# Designing a minibinder against a bacterial HTH arsR-type domain-containing protein

Target sequence: MKRDIQKQNEEKLCFELAEFFKIFSDSTRIRILNLLKRQELSVGDIAEELKMHQSAISHQLRILKQSRLVKVRREGKNSFYSLDDEHIEIILQYGIDHINERGK

Starting binder sequence: MSEGQKEFLEELEKQPPEHWRILADAAFGRFKKRAREEGDEERYNQIAKVHVMVAEYLDEKNS

In silico complex, binder last:
């Protein structure tokens, strides 16, 4: 019984890890995350850099925030986004190059 | 090997072999950090156990 429950929990964890990597498969999300490496940007800044509409960037940022890949700091009417933690930067550096076909 | 383990490893193994261990360590590190922030010792230990199993698998595959 306990061993069966532990195996079920291990299985669920592994699916969660697989889903975590799949979040990085979207090219727009990767472009946003790369802009946020080592800096904090507003929706407008990101939209300008990527030459995309702010509504599209806002939508992607909501997904990234819900997945806890980014965090937000509010200052008055402005919202500033940054990477959630240091592990995201490592994954962007070593793994995401495959997906966006850039750099090593 | 379980179905979940196969799916995770398939995603990981899409990356260059020289990056598998560092990517696995980063992913498990993030999950461990979340468990610690939530005070979930049982989940932390489970993540650590799976992390060791994955590390051993990757070390054998790259040998």
């Amino acid at each position: 019984m306990k061993r069966d429950i532990q195996k079920q929990n291990e299985e669920k964890l592994c699916f969660e890890l697989a889903e975590f990597f799949k979040i990085f498969s979207d090219s727009t999300r990767i472009r946003i995350l790369n802009l946020l490496k080592r800096q904090e940007l507003s929706v407008g800044d990101i939209a300008e850099e990527l030459k995309m509409h702010q509504s599209a960037i806002s939508h992607q940022l909501r997904i990234l925030k819900q997945s806890r890949l980014v965090k937000v700091r509010r200052e008055g009417k402005n919202s500033f986004y940054s990477l959630d933690d240091e592990h995201i930067e490592i994954i962007l550096q070593y793994g995401i190059d495959h997906i966006n076909e850039r750099g090593k | 090997m379980s179905e979940g383990q196969k799916e995770f490893l398939e995603e990981l193994e899409k990356q260059p072999p020289e990056h598998w261990r560092i990517l696995a360590d980063a992913a498990f590190g993030r999950f461990k950090k979340r468990a610690r922030e939530e005070g979930d010792e049982e989940r932390y230990n489970q993540i650590a156990k799976v992390h060791v199993m994955v590390a051993e698998y990757l070390d054998e595959k790259n040998s």

All structures and binding effects here are computed predictions, not experimental findings.

## 1. K33Q

The starting binder is the first running best. Its K33, in helix 2, forms a salt bridge with target E86. Would you expect K33Q to loosen the binder's modelled hold on the target?

Result: Yes, the predicted hold loosens greatly. Q33 hydrogen-bonds to and rests against target H87, but this neutral contact apparently cannot replace the charge pair. The mutation is dropped.

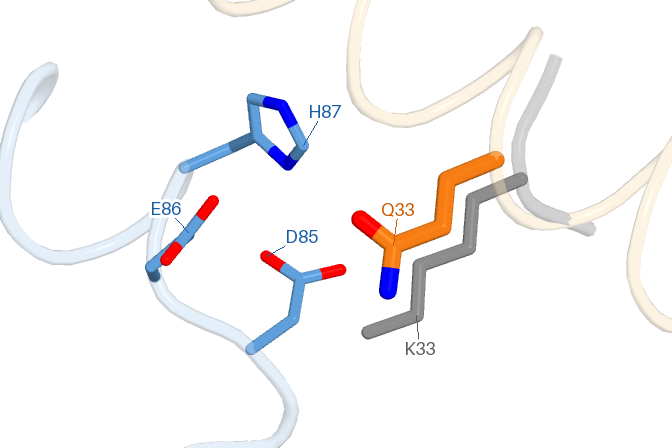
K33Q near target D85, E86 and H87, with the old side chain gray, the new one orange and target residues blue. Dashes in these pictures mark polar contacts in a single prediction; some don't hold up in repeat predictions, and the text doesn't count them.

## 2. I22M

Binder I22, in helix 2, packs against target Y94. Would the I22M mutant be a stronger or a weaker predicted binder?

Result: Much weaker, it seems, and it is set aside. M22 still touches Y94, so the contacts explain little. A long, flexible methionine may sit less firmly against the ring than a branched isoleucine.

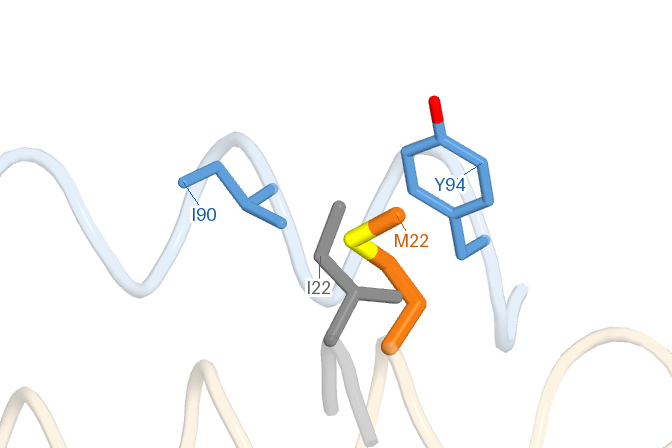
I22M beside target I90 and Y94.

## 3. E38L and R43M

Binder E38, in helix 2, forms a salt bridge with target R68, and binder R43, in helix 3, forms one with target E16. Assess whether the E38L/R43M mutant is likely to gain or lose predicted affinity.

Result: It is likely to lose a great deal, and no reliable bound structure emerges. Removing both charge pairs is a plausible cause, though this mutant cannot separate their effects. Neither mutation is kept.

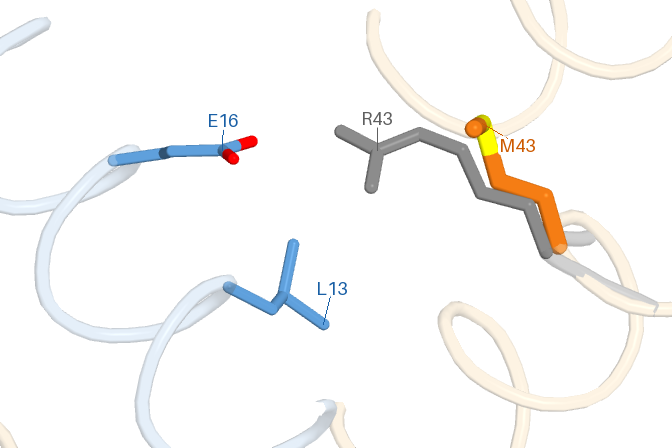
R43M near target L13 and E16, with the mutant overlaid on the earlier design's pose.

## 4. F8W and I47T

Binder F8, in helix 1, lies against target C14, L17, A18 and F21, while binder I47, in helix 3, touches target L13. Does F8W with I47T give better predicted affinity than the running best has?

Result: No, far poorer predicted affinity, and the mutant cannot be placed on the target with confidence. Tryptophan may crowd its site, or the smaller, polar threonine may cover L13 poorly. Both are discarded.

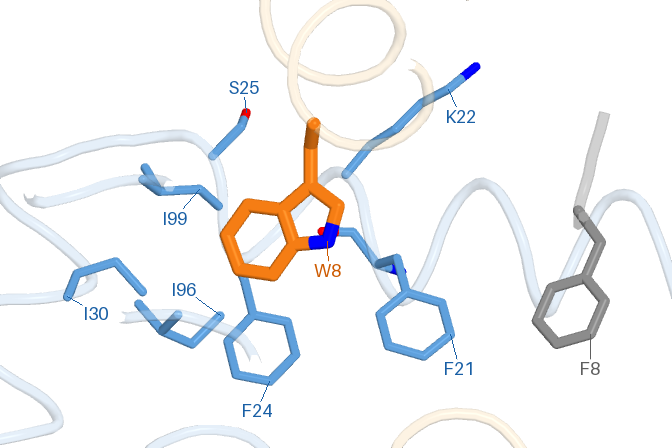
F8W near target F21, K22, F24 and I96, with the mutant overlaid on the earlier design's pose.

## 5. R30H

Binder R30, in helix 2, packs against target F20, H87 and I88, hydrogen-bonds to the backbone of S67 and R68, and forms salt bridges with D84 and D85. Would you expect R30H to loosen the modelled hold?

Result: No, the predicted hold tightens, and R30H becomes the running best. H30 gives up the salt bridges and the S67 bond but keeps the other contacts. It also packs against target D84 and D85 and hydrogen-bonds to D85. A compact polar ring may suit this partly hydrophobic site while leaving less flexibility to lose on binding.

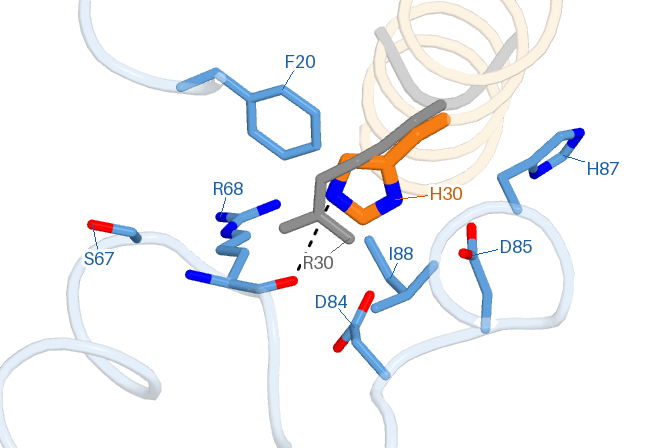
R30H among target F20, S67, R68, D84, D85, H87 and I88.

## 6. P16E and I47W

Binder P16, in the loop after helix 1, has no lasting target contact, and binder I47 touches target L13. Would the P16E/I47W mutant be a stronger or a weaker predicted binder?

Result: Weaker, it seems, so R30H remains the running best. Binder E16 makes no lasting contact either. W47 reaches target L13, E16 and L17, but binder F31 loses L13 and binder Q46 stops packing against target N9. The large ring may displace its neighbours, or the loop may miss proline's rigidity.

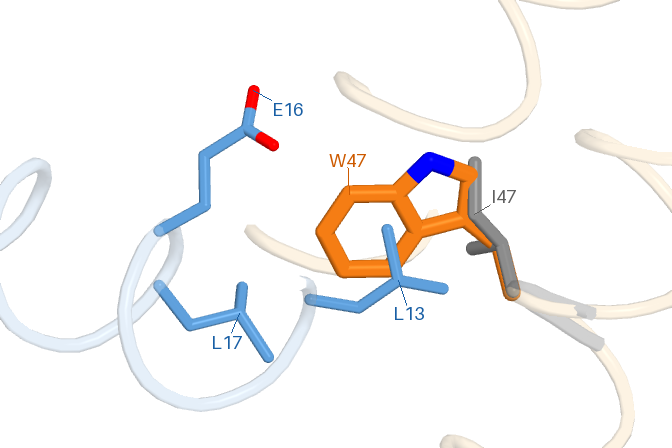
I47W against target L13, E16 and L17.

## 7. F31Y

Binder F31, in helix 2, rests on target L13, E16, L17 and F20. Assess whether F31Y is likely to gain or lose predicted affinity.

Result: It is likely to lose affinity and is not kept. Y31 no longer touches target E16, and binder A27 loses target F20. The added hydroxyl probably fits poorly in this largely nonpolar patch and shifts the packing.

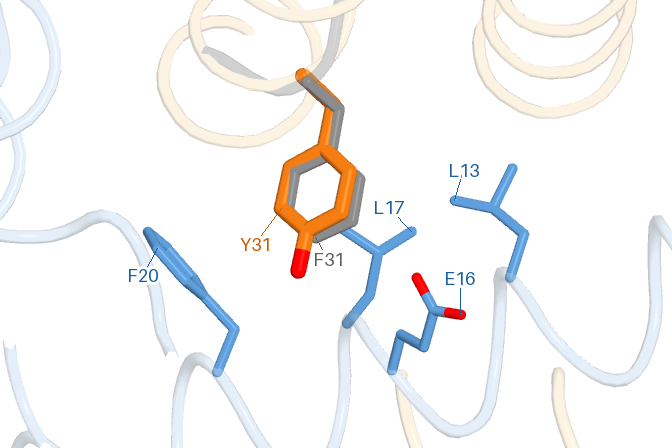
F31Y against target L13, E16, L17 and F20.

## 8. R43M

Binder R43 pairs its positive charge with target E16. Does R43M alone give better predicted affinity than the running best has?

Result: No, much poorer predicted affinity, and it is dropped. M43 finds no stable contact, which suggests that a long side chain without the charge is not enough. This mutation could account for much of the loss in mutant 3, leaving the effect of E38L unknown.

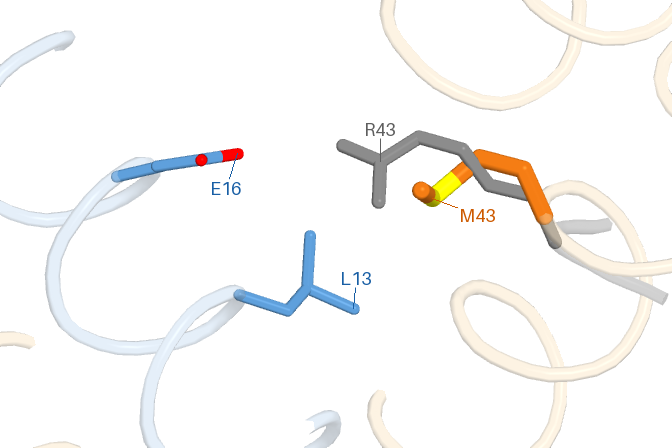
R43M near target L13 and E16.

## 9. R43L

The same binder arginine, salt-bridged to target E16, now becomes a branched hydrophobic residue. Would you expect R43L to loosen the modelled hold?

Result: Yes, the predicted hold loosens sharply, and the running best stands. L43 makes no lasting contact, and a new hydrogen bond from binder Q46 to the backbone of target Q6 does not compensate. With methionine and leucine faring alike, the lost salt bridge is the likely cause.

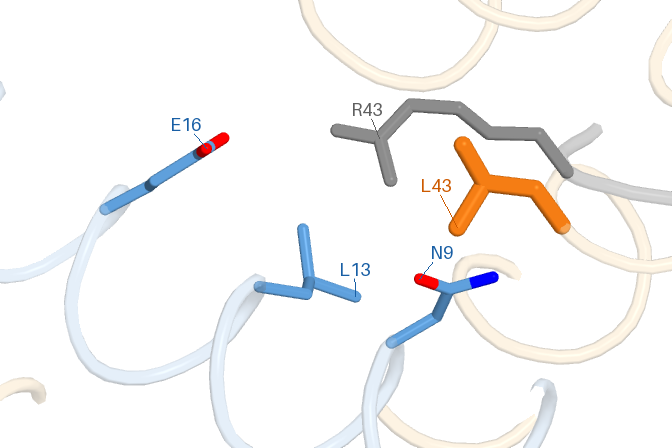
R43L near target N9, L13 and E16.

## 10. E11G

Binder E11, in helix 1, packs against target A18 and K22. Would the E11G mutant be a stronger or a weaker predicted binder?

Result: Far weaker, it seems, and it is discarded. G11 loses these contacts, and binder H30 stops packing against target D85. Glycine offers no side chain to cover the surface and may also destabilize the helix.

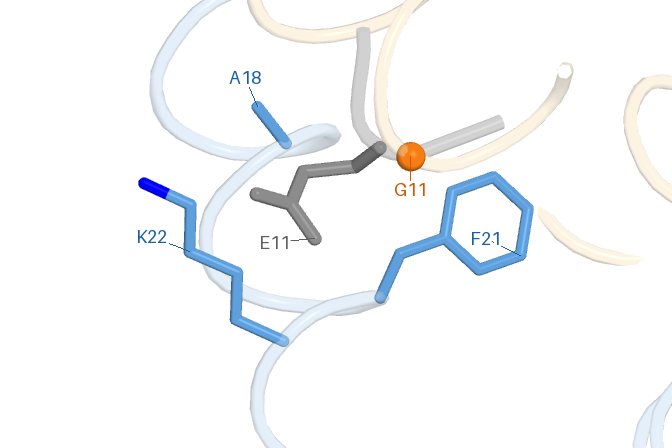
E11G near target A18, F21 and K22.

## 11. K49F

Binder K49, in helix 3, lies against target E10 and forms a salt bridge with it. Assess whether K49F is likely to gain or lose predicted affinity.

Result: Likely neither; affinity probably holds, and the running best keeps K49. F49 still packs against E10. Either this salt bridge contributes little, or the ring's packing makes up for it.

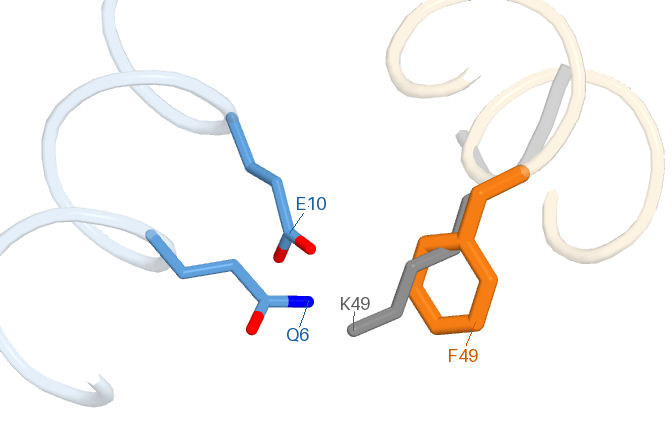
K49F near target Q6 and E10.

## 12. E7A and V50G

Binder E7, in helix 1, touches target F15 and A18 and forms a salt bridge with K22. Binder V50, in helix 3, packs against target E10 and L13. Does E7A with V50G give better predicted affinity than the running best has?

Result: No, far poorer predicted affinity, and neither is kept. A7 retains only F15, G50 has no stable contact, and binder K49 stops packing against target E10. Both mutations remove interface, and glycine may weaken helix 3, so either could drive the loss.

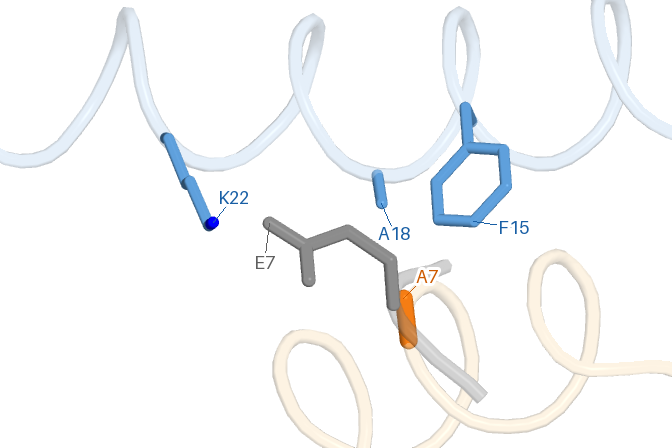
E7A near target F15, A18 and K22.

## 13. G4V and F8W

In helix 1, the backbone of binder G4 hydrogen-bonds to target E11, and binder F8 rests on target L17, A18 and F21. Would you expect G4V with F8W to loosen the modelled hold?

Result: Yes, the predicted hold loosens greatly, with no dependable binding arrangement, and both are dropped. Each adds bulk where helix 1 approaches the target closely. F8W also appears in mutant 4, which makes it suspect, but it is never tested alone.

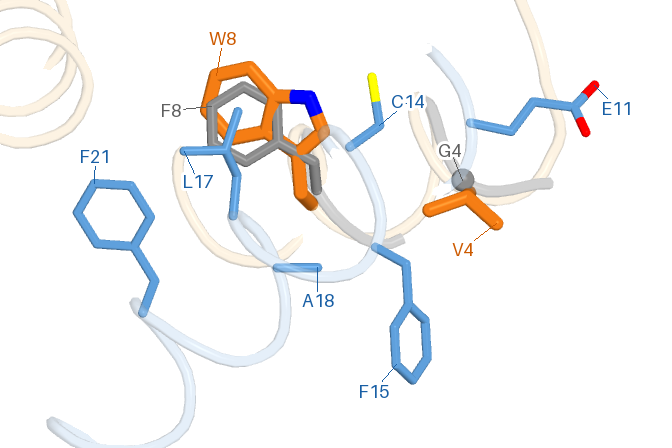
F8W and G4V near target E11, C14, F15, L17, A18 and F21.

## 14. H30Y and Q46M

Binder H30 packs among target F20, D84, D85, H87 and I88, hydrogen-bonding to D85 and the R68 backbone. Binder Q46, in helix 3, touches target N9 and hydrogen-bonds to its backbone. Would the H30Y/Q46M mutant be a stronger or a weaker predicted binder?

Result: Weaker, it seems, so the running best is unchanged. Y30 keeps most contacts but hydrogen-bonds to target D84 instead of D85. M46 touches target N9, E10 and L13 but lacks the backbone bond. The larger ring or the lost polar bond could be responsible.

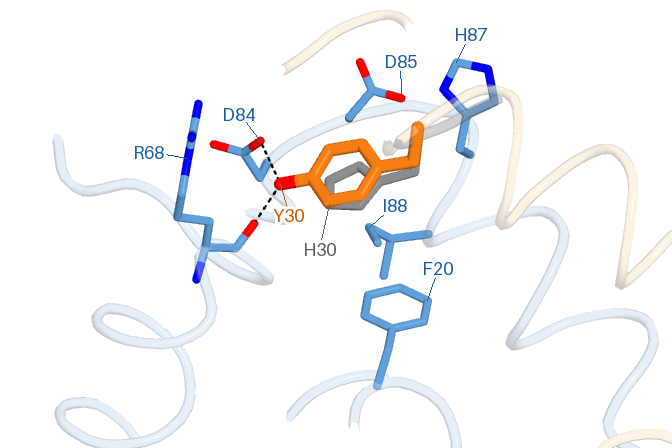
H30Y among target F20, R68, D84, D85, H87 and I88.

## 15. F8H and L23Y

Binder F8 covers target L17, A18 and F21, and binder L23, in helix 2, packs against target I91 and Y94. Assess whether the F8H/L23Y mutant is likely to gain or lose predicted affinity.

Result: It is likely to lose heavily, and its position on the target is uncertain. Both mutations bring polar groups to hydrophobic surfaces, and tyrosine adds bulk, so either may disrupt the packing. Neither is carried forward.

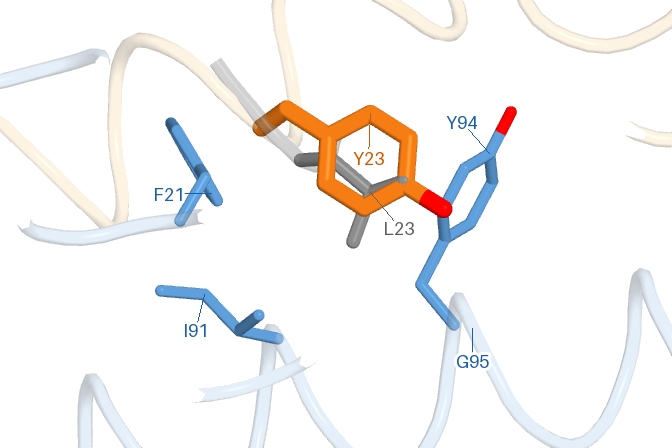
L23Y near target F21, I91, Y94 and G95.

## 16. I22V

Binder I22 lies against the ring of target Y94. Does I22V give better predicted affinity than the running best has?

Result: No, about equal predicted affinity, so I22 stays. V22 keeps the Y94 contact. Valine, like isoleucine and unlike methionine, branches close to the backbone, which suggests that a compact shape matters more here than length.

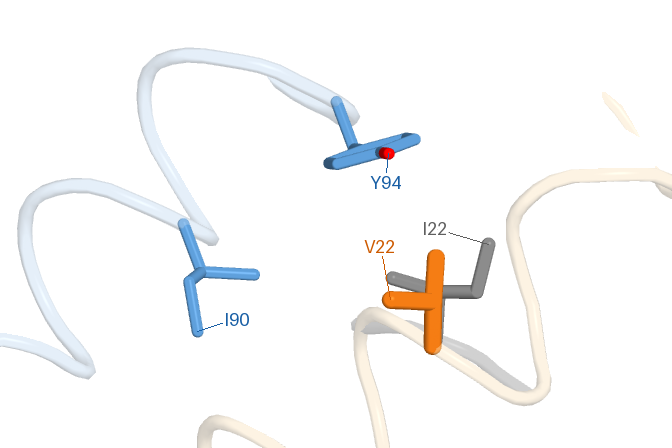
I22V beside target I90 and Y94.

## 17. Q5F and V54A

Binder Q5, in helix 1, only grazes target E11 and C14, while binder V54, in helix 3, has no lasting target contact. Would you expect Q5F with V54A to loosen the modelled hold?

Result: No, the predicted hold tightens, and both mutations join the running best. F5 packs against target C14, while A54 stays clear of the target. The ring may extend the hydrophobic interface, and alanine may stabilize helix 3, but their contributions cannot be separated.

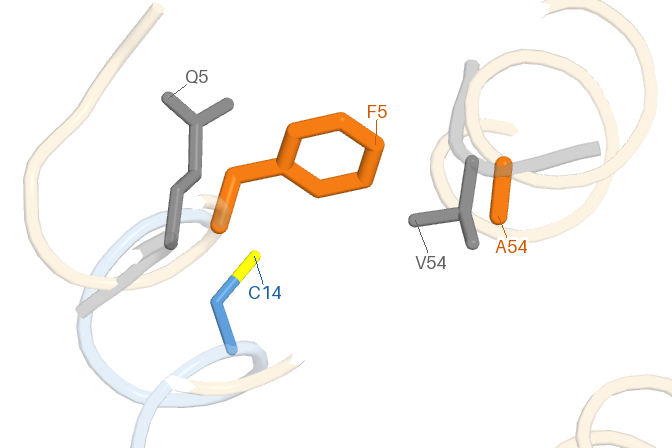
Q5F and V54A, with target C14.

## What this target wants from a binder

The best design carries Q5F, R30H and V54A. It is predicted to bind far better than the starting binder, with a confidently modelled interface.

Final binder sequence: MSEGFKEFLEELEKQPPEHWRILADAAFGHFKKRAREEGDEERYNQIAKVHVMAAEYLDEKNS

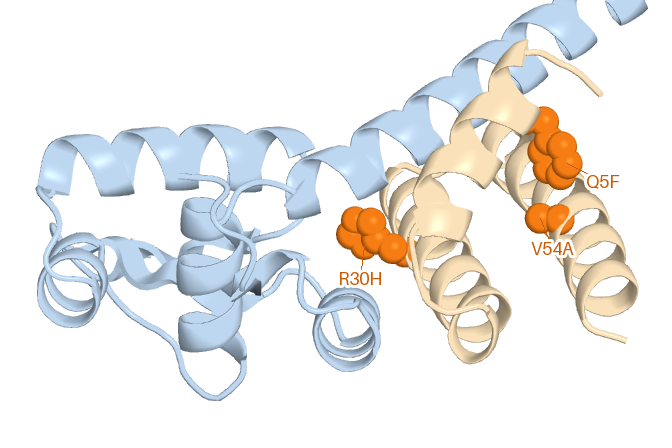
The final complex, with the target pale blue, the binder pale orange and side chains that differ from the start as orange spheres.

The predictions favor close nonpolar packing on target L13, L17, F20, F21, I91 and Y94, supplied by binder F8, L23, F31 and I47. They favor a short, branched side chain at binder position 22 and histidine at position 30, where hydrophobic and acidic target residues meet. Phenylalanine at position 5 is favored in combination with alanine at 54.

Around this core, the predictions favor positive charges at binder positions 33 and 43, facing target E86 and E16, and glutamate at position 11, against target A18 and K22. The charge at binder position 49 appears dispensable.

They argue against neutralizing binder K33 or R43, reducing E11 to glycine, placing methionine at 22 or adding a hydroxyl to F31. Bulkier or more polar replacements at binder positions 8, 23 and 47 also look unfavorable, as does trimming E7 and V50, though that evidence comes only from double mutants.